Client: My target is a bacterial metal-binding protein: MKGVDVYCKEVLELGADGAKVVDPHSVITAEWVRMKCQFGCPGFGTSRCCPPHSPAPDLTRKVVDSYQKAILVHRRLPKGEKAKAFNETIVKLEIKLFLDGYYKAWSMGSGPCRLCKECDLTTPCKHGLEARPSMEACGMDVFKTARDNGFPIEVVRTREDERNIFGLILVE

My starting design is a 71-residue minibinder: GEKEEFVRIFLASEDLKGDYSEKQLDLAFKYFMLYRKNVSPKLSQMPFEDAAKYFVKNHPSTLKLVVSLAQ

The two are predicted to dock like this:
């Protein structure tokens, strides 16, 4: 199998602006993240990838800590651009890892799931092998995790600034 | 063999019909076999043809992403 560092280069070739191998223990999970989504996000409860259907912070902590290596991926998203293409890039990297023998590889992206026009919560998800929650929907403090891993995220200085978004792939 | 059977099932799917390179079909088969072996007790305990038909029917969008990783 290729070393995990090789996949950082591959995801940059797929369009990411940054990628680092990170220690899964450096990922920050917190209950306050879930609380802010439940009471502050109009998307709460509307899809399988959103709370309360996404993993709660305590489950996320257990899952993340069961891995030895992860890849944190960064994109500077231009104004007006949606995260859909970035999320597809994250899932493509998960698939590449899976094909190379990392069969436990599992990823999280940014923002809500956009694979269906409307999520049908009454039937099994028809995209279950590629639909993924965001890091925040899983209870992660995304910006603290990114800063602790050396991504210099500056305060937005103007309303025209690019947004910084992140994805995480749990590898092995 | 199993690869030829999987490819026939793959190409017979209305959701997946089209022109694919040998590399694309190899990747699709590899993904299915790895999933069956390592992830799904249900599929690993089905006869091969039934497992392949189930997978192709239920995960065509995933298989499209898989083949998109090849040329």
């Amino acid at each position: 199998m290729k070393g995990v560092d090789v996949y950082c280069k591959e995801v940059l070739e797929l369009g990411a602006d940054g990628a680092k191998v990170v220690d899964p223990h450096s990922v920050i999970t917190a209950e306050w993240v879930r609380m802010k989504c439940q009471f502050g996000c109009p998307g709460f409860g509307t899809s399988r990838c959103c709370p309360p259907h996404s993993p709660a912070p305590d489950l996320t902590r257990k899952v993340v800590d069961s891995y030895q290596k992860a890849i944190l991926v960064h994109r500077r998203l231009p104004k007006g651009e949606k995260a859909k293409a970035f999320n597809e890039t994250i899932v493509k990297l998960e698939i590449k890892l899976f094909l190379d023998g990392y069969y436990k590889a599992w990823s999280m992206g940014s923002g809500p799931c956009r694979l269906c026009k409307e999520c049908d919560l009454t039937t099994p998800c028809k995209h279950g092998l590629e639909a993924r929650p965001s890091m925040e929907a899983c209870g992660m403090d995304v910006f603290k995790t990114a800063r602790d891993n050396g991504f210099p995220i500056e305060v937005v200085r103007t309303r025209e600034d690019e947004r910084n978004i992140f994805g995480l792939i749990l590898v092995e | 063999g199993e690869k030829e059977e999987f490819v026939r099932i793959f190409l017979a799917s209305e959701d997946l019909k089209g022109d694919y390179s040998e590399k694309q079909l190899d990747l699709a088969f590899k993904y299915f076999m790895l999933y069956r072996k390592n992830v799904s007790p249900k599929l690993s305990q089905m006869p091969f043809e039934d497992a392949a038909k189930y997978f192709v029917k239920n995960h065509p969008s995933t298989l499209k992403l898989v083949v998109s990783l090849a040329q």

How does it sit?

Consultant: All structures and binding outcomes here are computed predictions, not measurements. The binder mainly uses helices 2 and 5. From helix 2, Tyr31 and Leu34 cover target Phe98 and Leu99. From helix 5, Leu65, Val66 and Leu69 gather around target Ile95, while Ser61 and Thr62 reach the target loop carrying His127, Leu129 and Glu130.

Client: Is a binder variant with p.Tyr35Ser and p.Ser61Asn going to bind worse?

Consultant: No, about equally, by prediction. Shrinking Tyr35 in helix 2 gives up target Leu129 and most contact with Phe98. Asn61 keeps the hydrogen bond to target His127 but loses the one to Glu130. The starting design remains the running best.

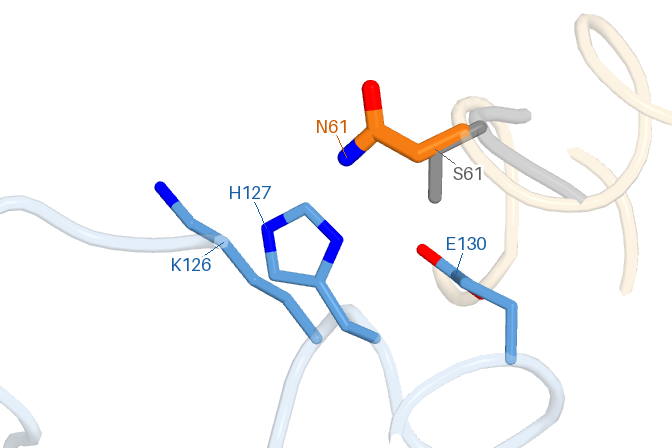
The p.Ser61Asn change beside target Lys126, His127 and Glu130, with the old side chain gray, the new one orange and target residues blue. Throughout, dashed lines are the polar contacts of just the one model drawn; only those that persist from model to model count as bonds in the text.

Client: Any binding benefit from p.Leu69Met?

Consultant: No predicted benefit, no harm, so it is not kept. Methionine lies against target Lys92, Ile95 and Lys96 as leucine does, suggesting that either hydrophobic side chain serves.

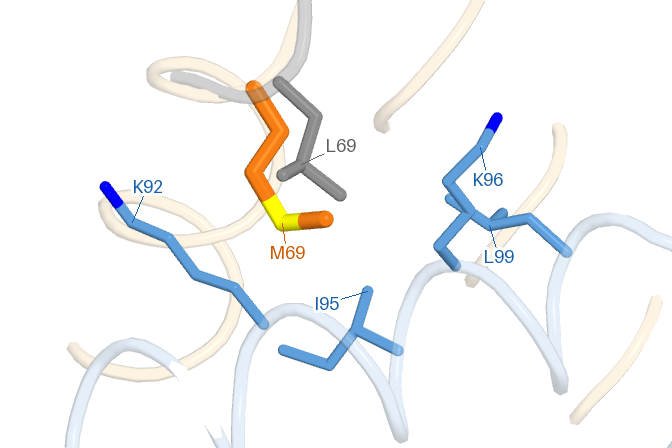
The p.Leu69Met change beside target Lys92, Ile95 and Lys96.

Client: What is the impact of p.Ser61Thr on binding strength?

Consultant: Predicted strength is unaffected, and serine stays. Threonine retains a hydroxyl and the hydrogen bonds to target His127 and Glu130. Its added packing against His127 brings no evident gain.

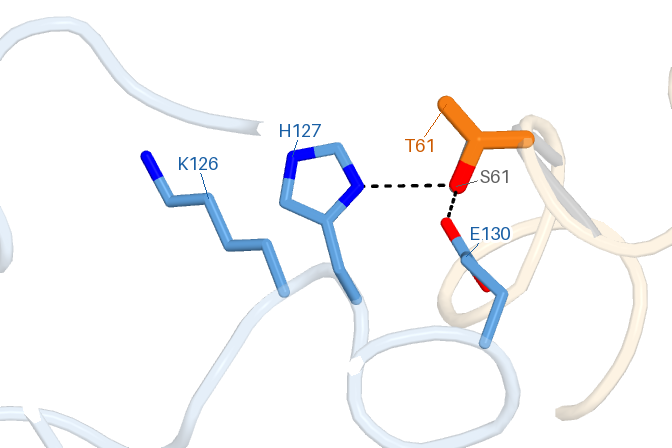
The p.Ser61Thr change near target Lys126, His127 and Glu130.

Client: Is the p.Asn58Trp variant going to bind worse?

Consultant: No, it is expected to bind about equally. Asn58, in binder helix 4, only grazes target Lys126, whereas tryptophan rests on Pro124 and Lys126. More contact need not mean a better design, and the change is dropped.

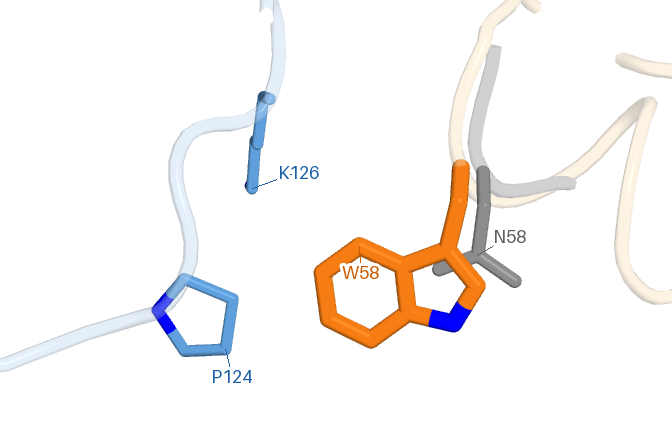
The p.Asn58Trp change beside target Pro124 and Lys126.

Client: Any benefit from p.Ser61His?

Consultant: Neither benefit nor harm is predicted. Histidine trades the hydrogen bonds to target His127 and Glu130 for packing against Lys126 and His127, so those bonds seem replaceable in this design. The running best is unchanged.

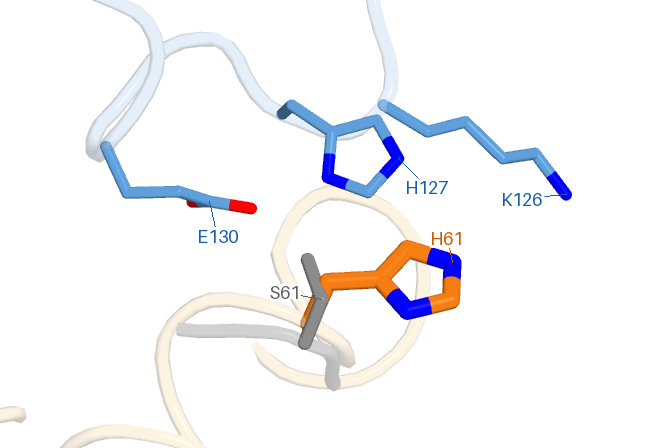
The p.Ser61His change near target Lys126, His127 and Glu130.

Client: How does p.Thr62Ile affect binding strength?

Consultant: Predicted strength increases. Threonine touches target Leu129 and hydrogen-bonds to Glu130. Isoleucine forfeits that bond but packs against both residues and reaches Ile95, probably a better match for the hydrophobic surface between Ile95 and Leu129. Binder Ser61 also gains a hydrogen bond to the backbone of target Lys126. This becomes the running best.

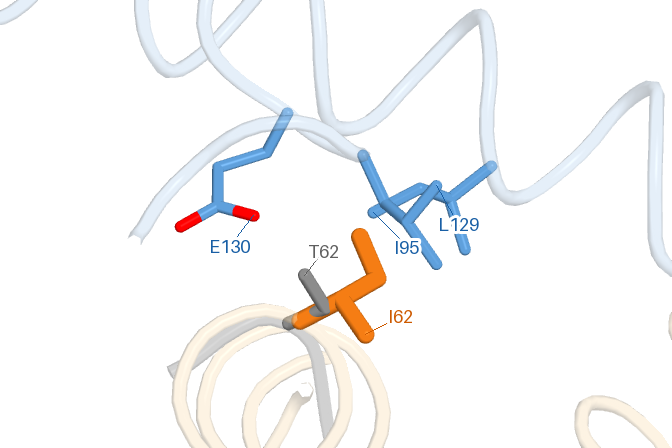
The p.Thr62Ile change among target Ile95, Leu129 and Glu130.

Client: Will the variant with p.Ile62Thr and p.Leu65Gln bind worse?

Consultant: Yes, it is predicted to bind worse, and is set aside. In the running best, Ile62 meets target Ile95, Leu129 and Glu130, and Leu65 meets target Glu88, Val91, Lys92 and Ile95. The variant cannot be placed reliably. Lost hydrophobic packing is a plausible cause, but undoing the gain at 62 obscures glutamine's own effect.

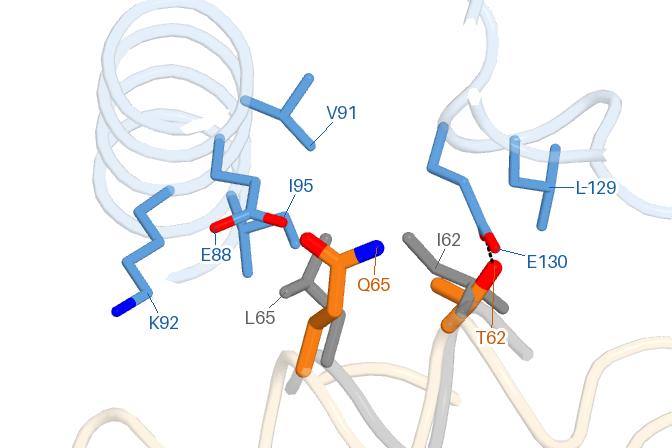
The p.Leu65Gln and p.Ile62Thr changes near target Glu88, Ile95, Leu129 and Glu130.

Client: Any benefit from p.Glu5Val with p.Tyr31Asn?

Consultant: Yes, a large predicted benefit, and both enter the running best. Position 5, in binder helix 1, makes no lasting target contact before or after. Tyr31 lies across target Ile95, Phe98 and Leu99, whereas Asn31 only brushes the latter two. Binder Tyr35 also loses target Phe98. These contacts do not explain the gain, and neither change can be credited alone.

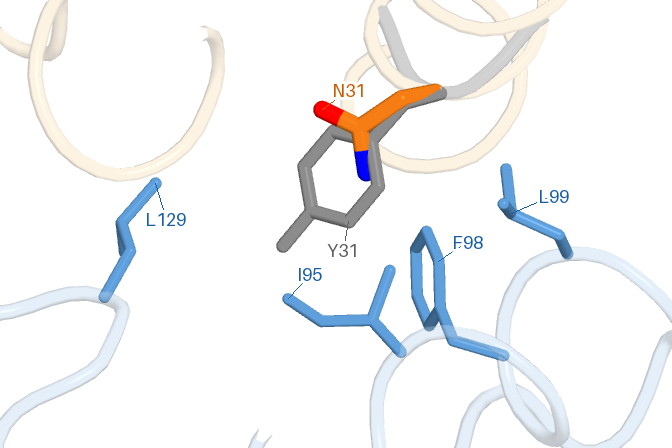
The p.Tyr31Asn change beside target Ile95, Phe98 and Leu99.

Client: What does p.Lys42Met do to binding strength?

Consultant: Predicted strength decreases sharply, so lysine stays. Neither residue at this helix 3 position has a stable contact with the target, which leaves the loss unexplained.

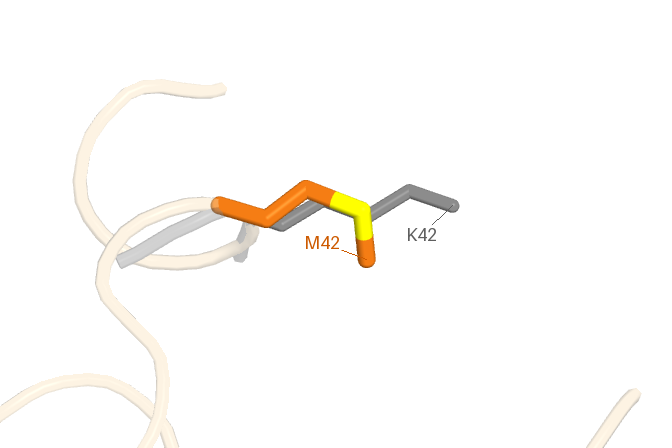
The p.Lys42Met change, with no target residue close enough to draw.

Client: Is the variant with p.Lys30Met and p.Leu34Trp going to bind worse?

Consultant: Yes, far worse in the prediction, and neither is kept. In helix 2, Lys30 leans on target Leu99 and hydrogen-bonds to its backbone, while Leu34 covers target Phe98 and Leu99. The variant has no trustworthy placement. Methionine's side chain cannot donate that bond and tryptophan may crowd the site, so either could be responsible.

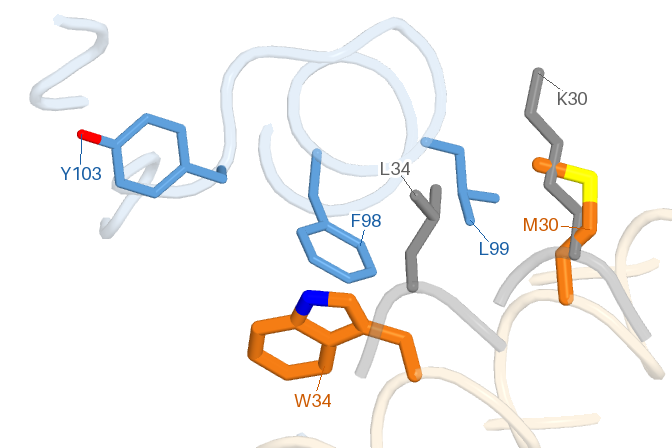
The p.Leu34Trp and p.Lys30Met changes near target Phe98, Leu99 and Tyr103.

Client: Any benefit from p.Leu65Phe with p.Leu69Gly?

Consultant: None. The pair is a large predicted liability and is discarded. Both leucines contact target Ile95 from helix 5, and where the variant sits is uncertain. Glycine removes a side chain and tends to weaken helices, while phenylalanine may fit poorly, but their effects cannot be separated.

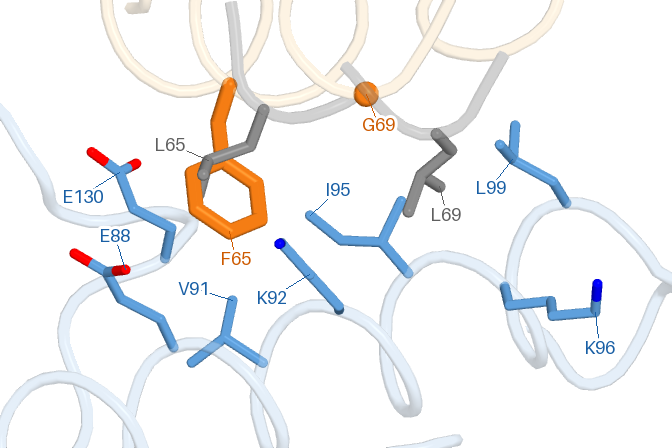
The p.Leu65Phe and p.Leu69Gly changes near target Glu88, Lys92, Ile95 and Lys96.

Client: What is the impact of p.Ser61Lys?

Consultant: Modelled binding strength decreases, so serine stays. Lysine rests against target His127 but loses the hydrogen bonds to His127, Glu130 and the Lys126 backbone, while binder Tyr35 regains target Phe98. Histidine sheds hydrogen bonds harmlessly in the starting design, so either they matter more now or a long, positive side chain suits this loop poorly.

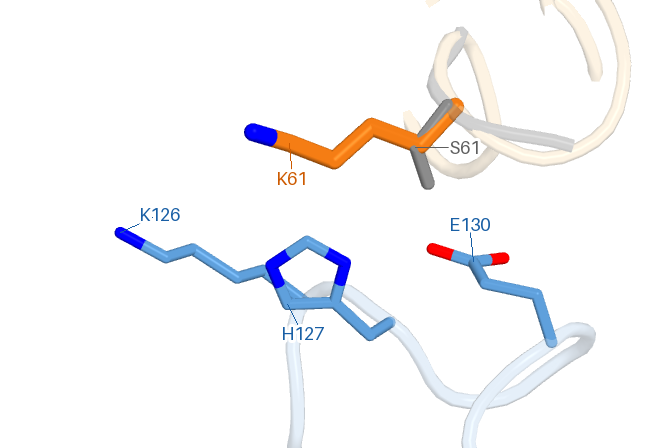
The p.Ser61Lys change beside target Lys126, His127 and Glu130.

Client: Will the variant with p.Asn31Val and p.Ile62Arg bind worse?

Consultant: Yes, it is expected to bind far worse, and the running best stands. Val31 makes fuller contact with target Phe98 and Leu99. Arg62 still touches target Ile95 and Leu129, adding hydrogen bonds plus salt bridges to Glu94 and Glu130, but it approaches the target's positive Arg132. Binder Ser61 loses its bond to target Lys126, and binder Leu65 loses target Glu130. Repulsion and disturbed neighbors may outweigh the salt bridges, though valine could also contribute.

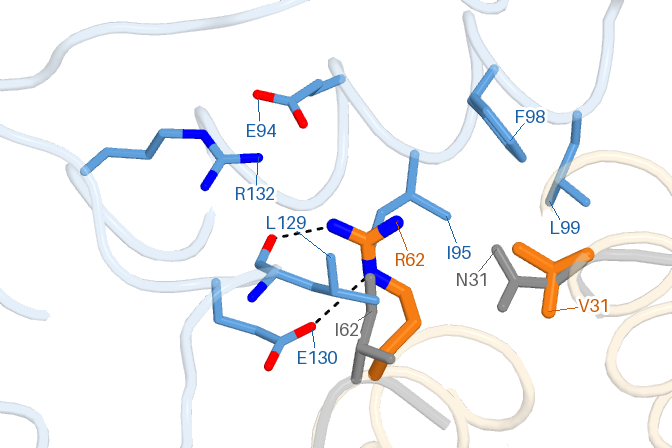
The p.Ile62Arg and p.Asn31Val changes near target Glu94, Phe98, Glu130 and Arg132.

Client: Any benefit from p.Leu69Lys?

Consultant: None. It is a severe predicted liability, so leucine stays. Leu69 lies against target Lys92, Ile95 and Lys96, and no dependable arrangement emerges for the variant. Since methionine is tolerated, the likely problem is placing a positive charge between the target's lysines.

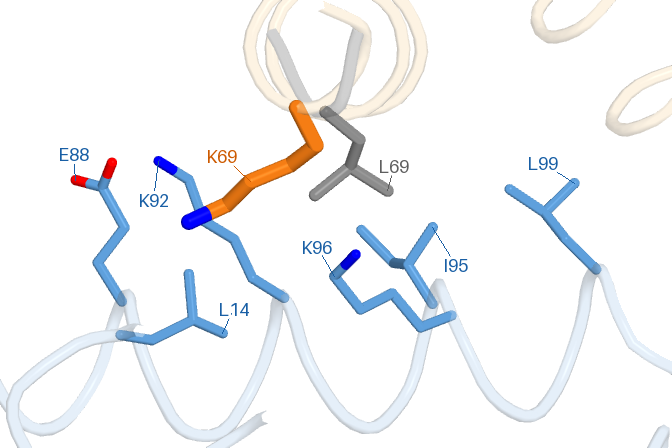
The p.Leu69Lys variant laid onto the earlier design's pose, near target Lys92, Ile95 and Lys96.

Client: How does p.Leu34Gln affect binding strength?

Consultant: Predicted strength is essentially unaffected, and the change is not kept. Glutamine loses target Leu99 but stays against Phe98 and hydrogen-bonds to its backbone. Binder Tyr35 also regains target Phe98, so the gains may offset the loss.

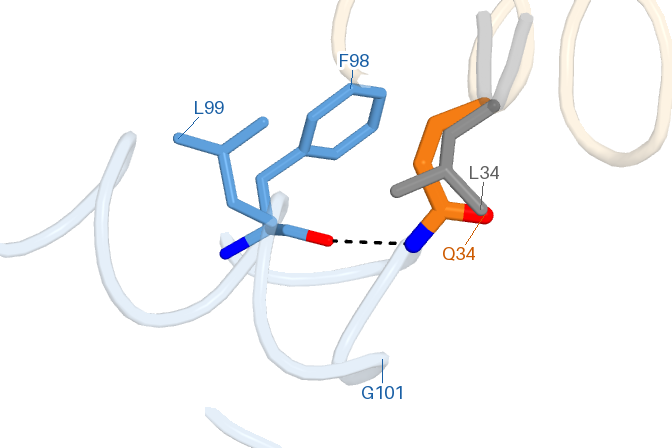
The p.Leu34Gln change beside target Phe98, Leu99 and Gly101.

Client: Which design is best overall?

Consultant: The one carrying p.Glu5Val, p.Tyr31Asn and p.Thr62Ile, predicted to bind far better than the start, with a confidently modelled interface: GEKEVFVRIFLASEDLKGDYSEKQLDLAFKNFMLYRKNVSPKLSQMPFEDAAKYFVKNHPSILKLVVSLAQ

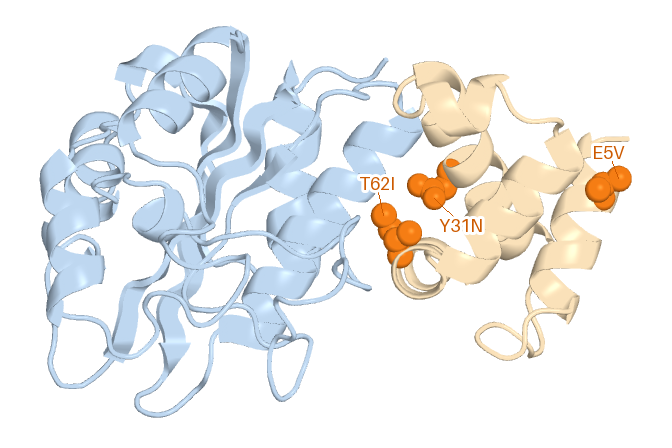
The whole final complex, with the target pale blue, the binder pale orange and side chains that differ from the start as orange spheres.

Client: What does this target want from a binder?

Consultant: The predictions favor hydrophobic side chains around target Ile95, supplied by binder Ile62, Leu65, Val66 and Leu69, with methionine tolerated at 69. Binder Tyr35, Phe55 and His59 join Ile62 against target Leu129. Position 61 suits a small hydrogen-bonding residue such as serine, though the starting design also accepts histidine.

In helix 2, the favored design has Lys30 bonding to the backbone of target Leu99, and either leucine or glutamine at 34 against target Phe98. It also has Val5 and Asn31 together, and Lys42, for reasons the contacts leave open.

The predictions disfavor lysine at 61 or 69 and methionine at 42. Arginine at 62, glycine at 69, methionine at 30 and aromatics at 34 or 65 also warrant caution, although each appears only alongside another change.